# Antibody Fv variants against malonate decarboxylase acyl carrier protein

The target is malonate decarboxylase acyl carrier protein: METLTFEFPAGAPARGRALAGCVGSGDLEVLLEPAAGGALSIQVVTSVNGSGPRWQQLFARVFAASTAPAASIRIHDFGATPGVVRLRLEQALEEAGHD

The starting Fv, numbered sequentially along each chain, is: VH: EVQLVESGGGLVQPGGSLRLSCAASGFILNFLSMNWVRQAPGKGLEWVGEIEIKSNGYTTHYAESVKGRFTISRDDSKNSLYLQMNSLKTEDTAVYYCARFKGFIMRDSNGEDLLKPWGQGTTVTVSS VL: DIVMTQTPLSLSVTPGQPASISCKSSQSVLHKYGRTLLNWVLQKPGQSPQRLIYEASNRASGVPDRFSGSGSGTDFTLKISRVEAEDVGVYYCMQYYSPSTFGQGTKLEIK

All structures and binding outcomes described here are computed predictions, not laboratory measurements.

## Heavy F31P and heavy M106I

Upon heavy F31P and M106I, the complex is predicted to form less readily. In the parent sequence, heavy F31 in CDR-H1 rests against target F8, Q56 and A60, while heavy M106 in CDR-H3 meets target F6, G52 and Q56. The mutant cannot be placed reliably on the target. Proline restricts the backbone and isoleucine lacks methionine's flexible reach, so either edit could be responsible.

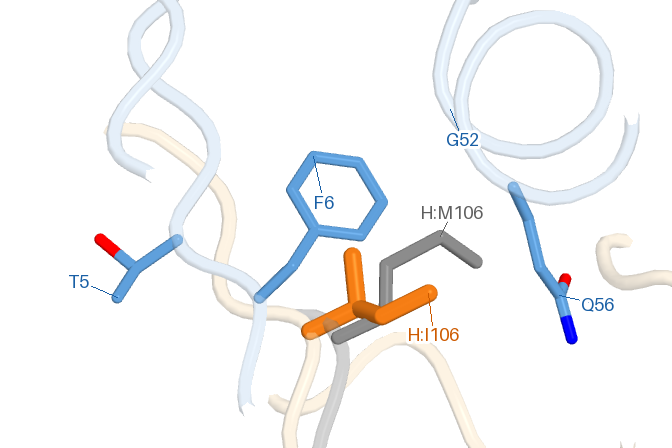
Heavy M106I is shown with the old side chain in gray, the new one in orange, and target T5, F6, G52 and Q56 in blue. Dashes in these pictures mark polar contacts in a single prediction; only those that persist from model to model count as bonds in the text.

## Heavy F104N and light R35L

For heavy F104N with light R35L, the predicted effect on binding is unfavorable. Heavy F104 in CDR-H3 originally lies against target F8. Light R35 in CDR-L1 contacts target P9, G37 and G38 and hydrogen-bonds to the G38 backbone. The new contacts are uncertain, and the loss of an aromatic ring cannot be separated from the loss of a hydrogen-bond donor.

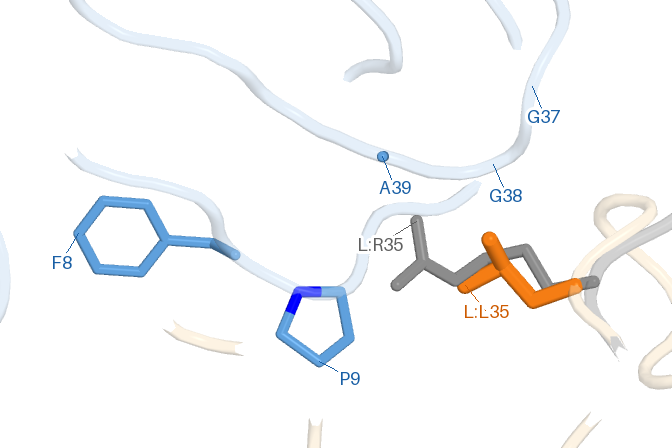
Light R35L is overlaid on the parent pose beside target F8, P9, G37, G38 and A39.

## Light R35M

After light R35M alone, the binder is expected to lose affinity relative to the parent sequence. No dependable binding geometry emerges. Methionine keeps much of arginine's length but is uncharged and cannot donate a side-chain hydrogen bond to target G38, suggesting that this loop needs more than nonpolar contact.

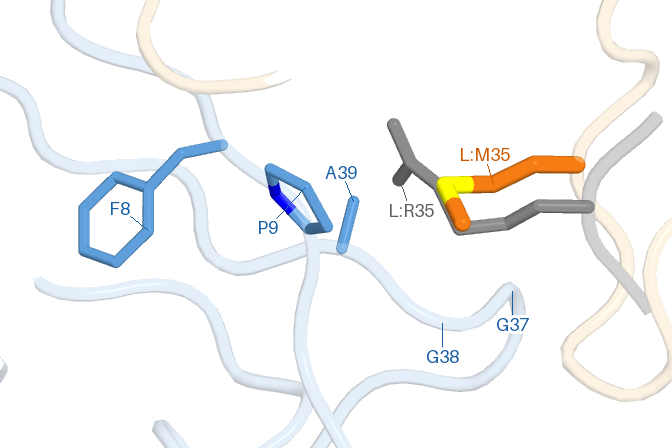
Light R35M is shown with target F8, P9, G37, G38 and A39.

## Heavy R107N and heavy S109Y

According to the prediction, the heavy R107N/S109Y mutant binds worse than the parent sequence. Heavy R107 and S109, both in CDR-H3, pair backbone to backbone with T5 and T3 of a target strand, and S109 adds another hydrogen bond to the T3 backbone. The mutant's placement is unresolved. Side chains can influence such pairing indirectly: asparagine favors strands less than arginine does, and tyrosine may be too bulky here.

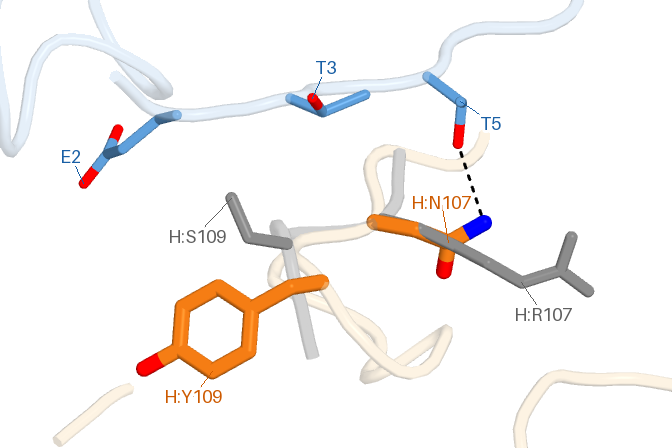
Heavy S109Y and R107N appear alongside target E2, T3 and T5.

## Heavy M106E

Upon heavy M106E, the modelled complex forms less readily. Methionine lies against target F6, G52 and Q56, whereas the glutamate's position is uncertain. Partly burying a carboxylate beside a phenyl ring is probably costly. Together with the earlier mutant containing isoleucine, this is consistent with a preference for a flexible, nonpolar side chain.

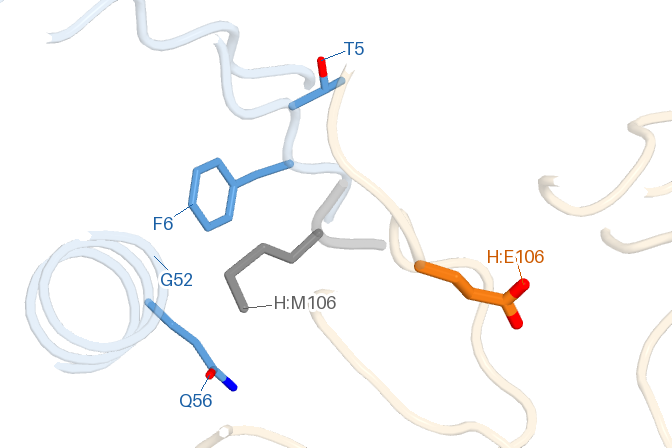
Heavy M106E is overlaid on the parent pose near target T5, F6, G52 and Q56.

## Heavy I28T

For heavy I28T, the computed binding verdict is unfavorable. Heavy I28 in CDR-H1 leans on Q57 of the target helix and hydrogen-bonds through its backbone to target Q56. The mutant yields no trustworthy contacts, but the smaller, more polar threonine plausibly covers the helix less well.

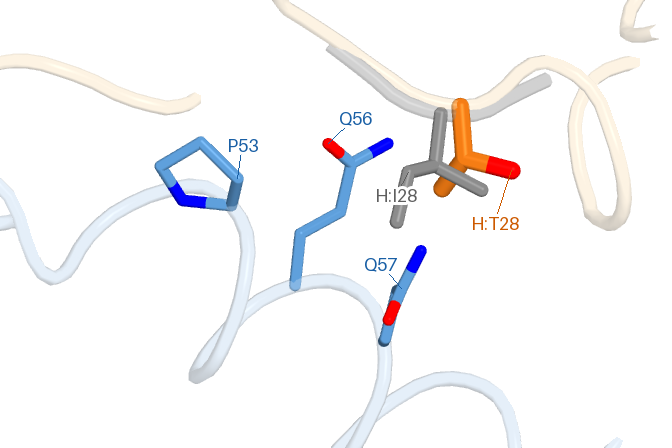
Heavy I28T is shown beside target P53, Q56 and Q57.

## Heavy F27N and heavy S109N

After heavy F27N and S109N, the binder shows a predicted loss in affinity. Heavy F27 in CDR-H1 only grazes target Q56, while heavy S109 hydrogen-bonds to the target T3 backbone. With the mutant's arrangement undetermined, the cause remains open: removing the ring may reshape CDR-H1, or asparagine may fit the strand less well than serine.

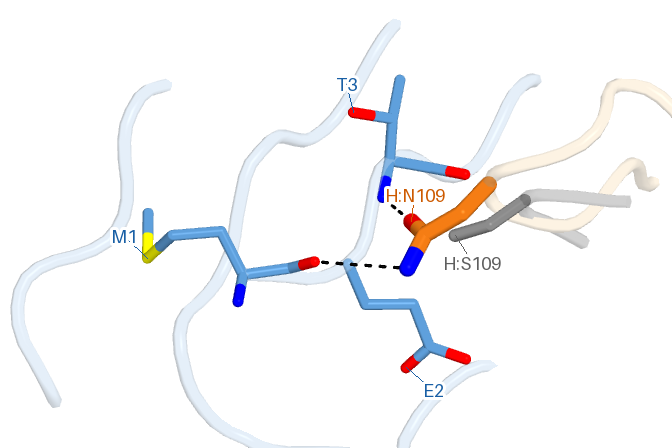
Heavy S109N is shown with target M1, E2 and T3.

## Heavy F104D

According to the prediction, the heavy F104D mutant binds about as well as the parent sequence. The phenylalanine contact with target F8 disappears, and aspartate merely brushes target E7. Elsewhere, heavy S55 in CDR-H2 loses its hydrogen bond to the target A64 backbone, light Y33 leaves target A12, and light R35 stops packing against target G38. Light R35 gains a salt bridge to target E7, which may offset these losses. The starting design remains the parent sequence.

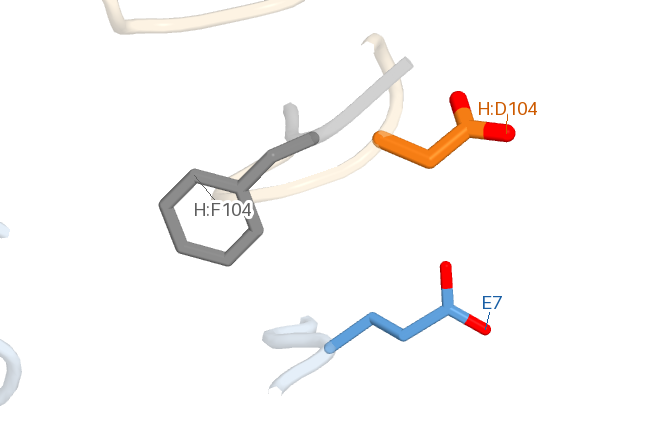
Heavy F104D is shown near target E7, with the parent binder overlaid on the mutant's pose.

## Heavy I28Y and heavy K102D

Upon heavy I28Y and K102D, the complex is predicted to form more readily. Tyrosine keeps isoleucine's contact with target Q57 and its backbone hydrogen bond to target Q56, and also reaches target P53. Aromatic rings often pack well against proline, which may help here. In CDR-H3, heavy K102 has only marginal contact with target P9, and its replacement has no stable partner. The hydrogen bond from heavy S55 to target A64 is lost. Both edits enter the parent sequence.

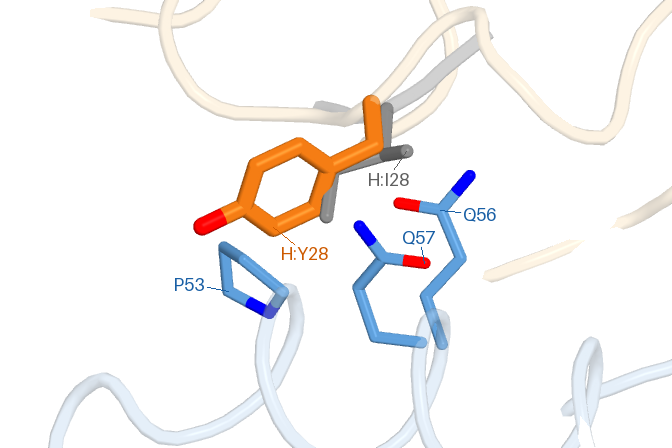
Heavy I28Y appears beside target P53, Q56 and Q57.

## Heavy Y28I

For heavy Y28I, the predicted effect on binding is unfavorable. The reversion removes the ring that spans target P53 and Q57, and leaves the binding geometry ill defined. Because heavy D102 is retained, this comparison isolates a contribution from tyrosine, which stays in the parent sequence. It does not establish whether the aspartate helps.

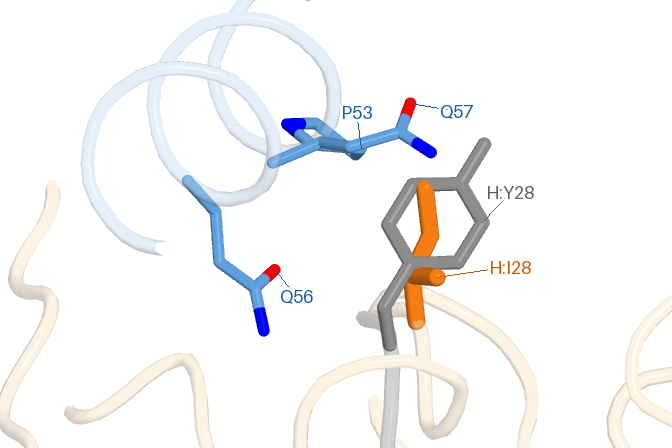
Heavy Y28I is shown with target P53, Q56 and Q57.

## Heavy D108Q and heavy S109R

After heavy D108Q and S109R, the binder is expected to have lower affinity than the parent sequence. Heavy D108 skims target T3 and L4, next to the hydrogen bonds between heavy S109 and target T3. The mutant's contacts cannot be assigned. Added bulk or the shift toward positive charge could disturb this end of the strand pairing.

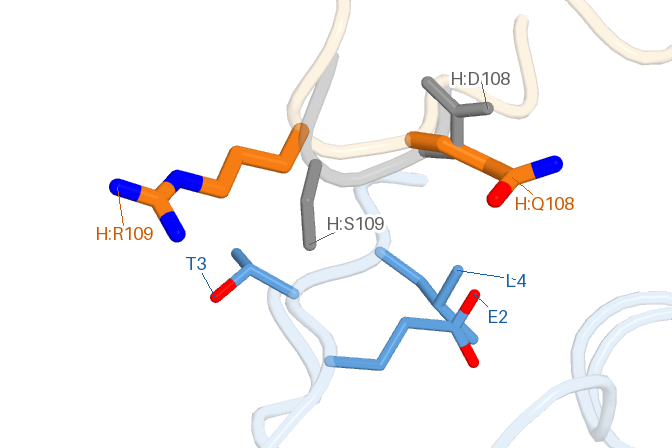
Heavy S109R and D108Q appear alongside target E2, T3 and L4.

## Heavy L115N and light R35M

According to the prediction, the mutant combining heavy L115N and light R35M binds far worse than the parent sequence. Heavy L115 in CDR-H3 makes only glancing contact with target Q56, while light R35 lies against target P9 and G38. No reliable complex emerges for the mutant. Light R35M is unfavorable alone in the starting design and probably contributes again; losing the leucine may also unsettle CDR-H3.

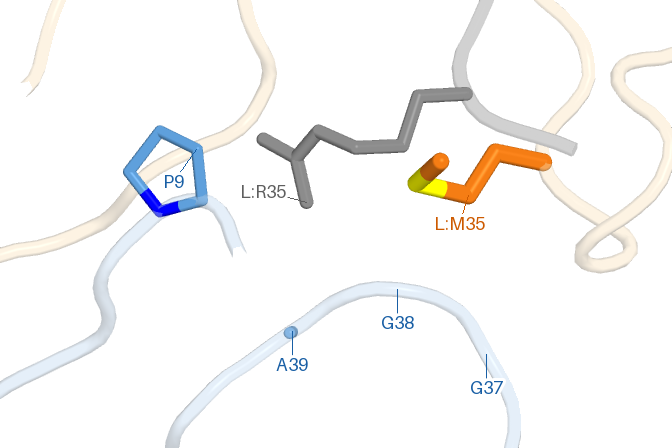
Light R35M is shown beside target P9, G37, G38 and A39.

## Heavy G103K

Upon heavy G103K, the modelled complex forms more readily. Glycine at this CDR-H3 position scarcely reaches target E7. Lysine lies along target E7, F8 and P9, forms a salt bridge with E7 and hydrogen-bonds to the target G38 backbone. Its hydrocarbon stem and charged tip appear well matched to a site that combines nonpolar surface with oxygen acceptors. The edit is carried forward.

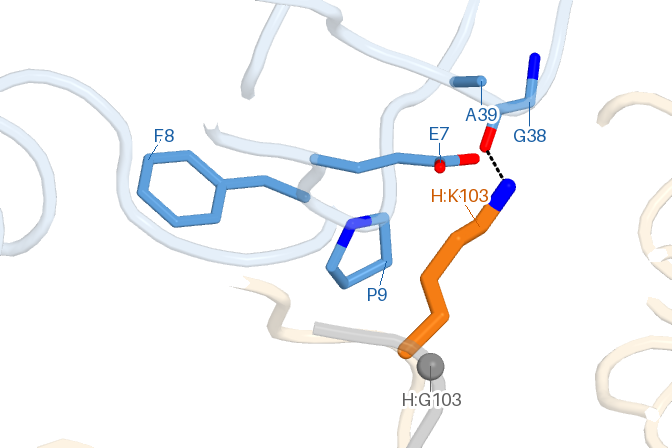
Heavy G103K is shown with target E7, F8, P9, G38 and A39.

## Heavy G26A and heavy F31G

For heavy G26A with F31G, the computed binding verdict is strongly favorable. Heavy position 26 in CDR-H1 only brushes target P53 as either residue. Heavy F31 by now packs against target A60 alone, and glycine retains just a trace of that contact. The gains lie elsewhere: heavy S55 recovers its hydrogen bond to the target A64 backbone, and heavy D102 settles against target P9.

Removing the ring may let the Fv seat better, with glycine allowing backbone conformations that the earlier proline cannot adopt. Neither edit is tested alone, so the credit remains unassigned. Both join the parent sequence.

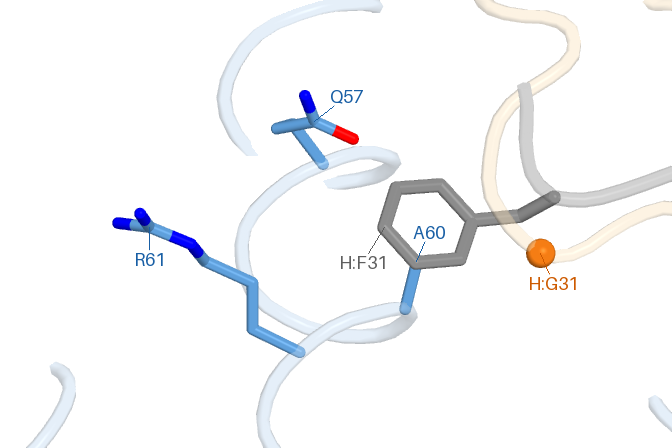
Heavy F31G appears beside target Q57, A60 and R61.

## Heavy R107S and light Y33L

After heavy R107S and light Y33L, the binder shows a large predicted loss in affinity. In the parent sequence, heavy R107 pairs with the target T5 backbone, and light Y33 in CDR-L1 covers target G11, A12 and G37. The mutant's orientation is uncertain. Leucine may cover these small loop residues less well than a flat ring does, and serine may support the strand pairing less well. Neither edit is kept.

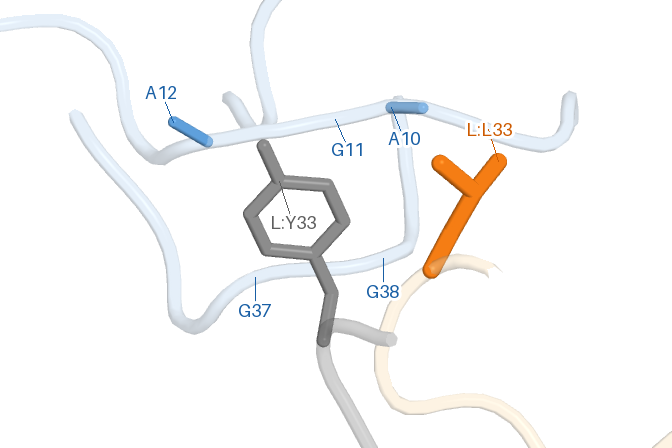
Light Y33L is overlaid on the parent pose near target A10, G11, A12, G37 and G38.

## Sequence and interface preferences

The best design carries heavy G26A, I28Y, F31G, K102D and G103K. It is predicted to bind far better than the starting design, and its interface is modelled with confidence.

Its sequence is: VH: EVQLVESGGGLVQPGGSLRLSCAASAFYLNGLSMNWVRQAPGKGLEWVGEIEIKSNGYTTHYAESVKGRFTISRDDSKNSLYLQMNSLKTEDTAVYYCARFDKFIMRDSNGEDLLKPWGQGTTVTVSS VL: DIVMTQTPLSLSVTPGQPASISCKSSQSVLHKYGRTLLNWVLQKPGQSPQRLIYEASNRASGVPDRFSGSGSGTDFTLKISRVEAEDVGVYYCMQYYSPSTFGQGTKLEIK

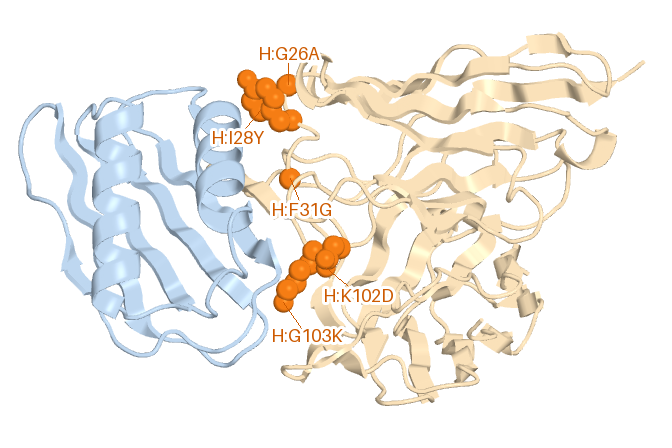
The whole complex is shown with the target in pale blue, the binder in pale orange, and side chains that differ from the start as orange spheres.

The predictions favor a CDR-H3 that runs along the target's N-terminal strand, with the backbones of heavy I105, R107 and S109 bonded to target E7, T5 and T3. Within this loop, they favor flexible, nonpolar methionine at heavy 106 and long, positively charged lysine at heavy 103, which links target E7 to G38. Heavy F104 covers target F8 and P9, although aspartate is tolerated there in the starting design.

Along the target helix, the preferred combination is an aromatic residue at heavy 28 over target P53 and Q57, with glycine at heavy 31 accompanied by alanine at heavy 26. The small polar residues heavy N30 and S55 add hydrogen bonds to target Q57 and A64. The ring of light Y33 and the long cationic side chain of light R35 cover the target loops, while framework residue light Y54 hydrogen-bonds to target E7.

The predictions disfavor glutamate at heavy 106, methionine at light 35, and smaller side chains such as isoleucine or threonine at heavy 28. On the weaker evidence of paired edits, they also argue against proline at heavy 31 and against replacing heavy R107, heavy S109 or light Y33.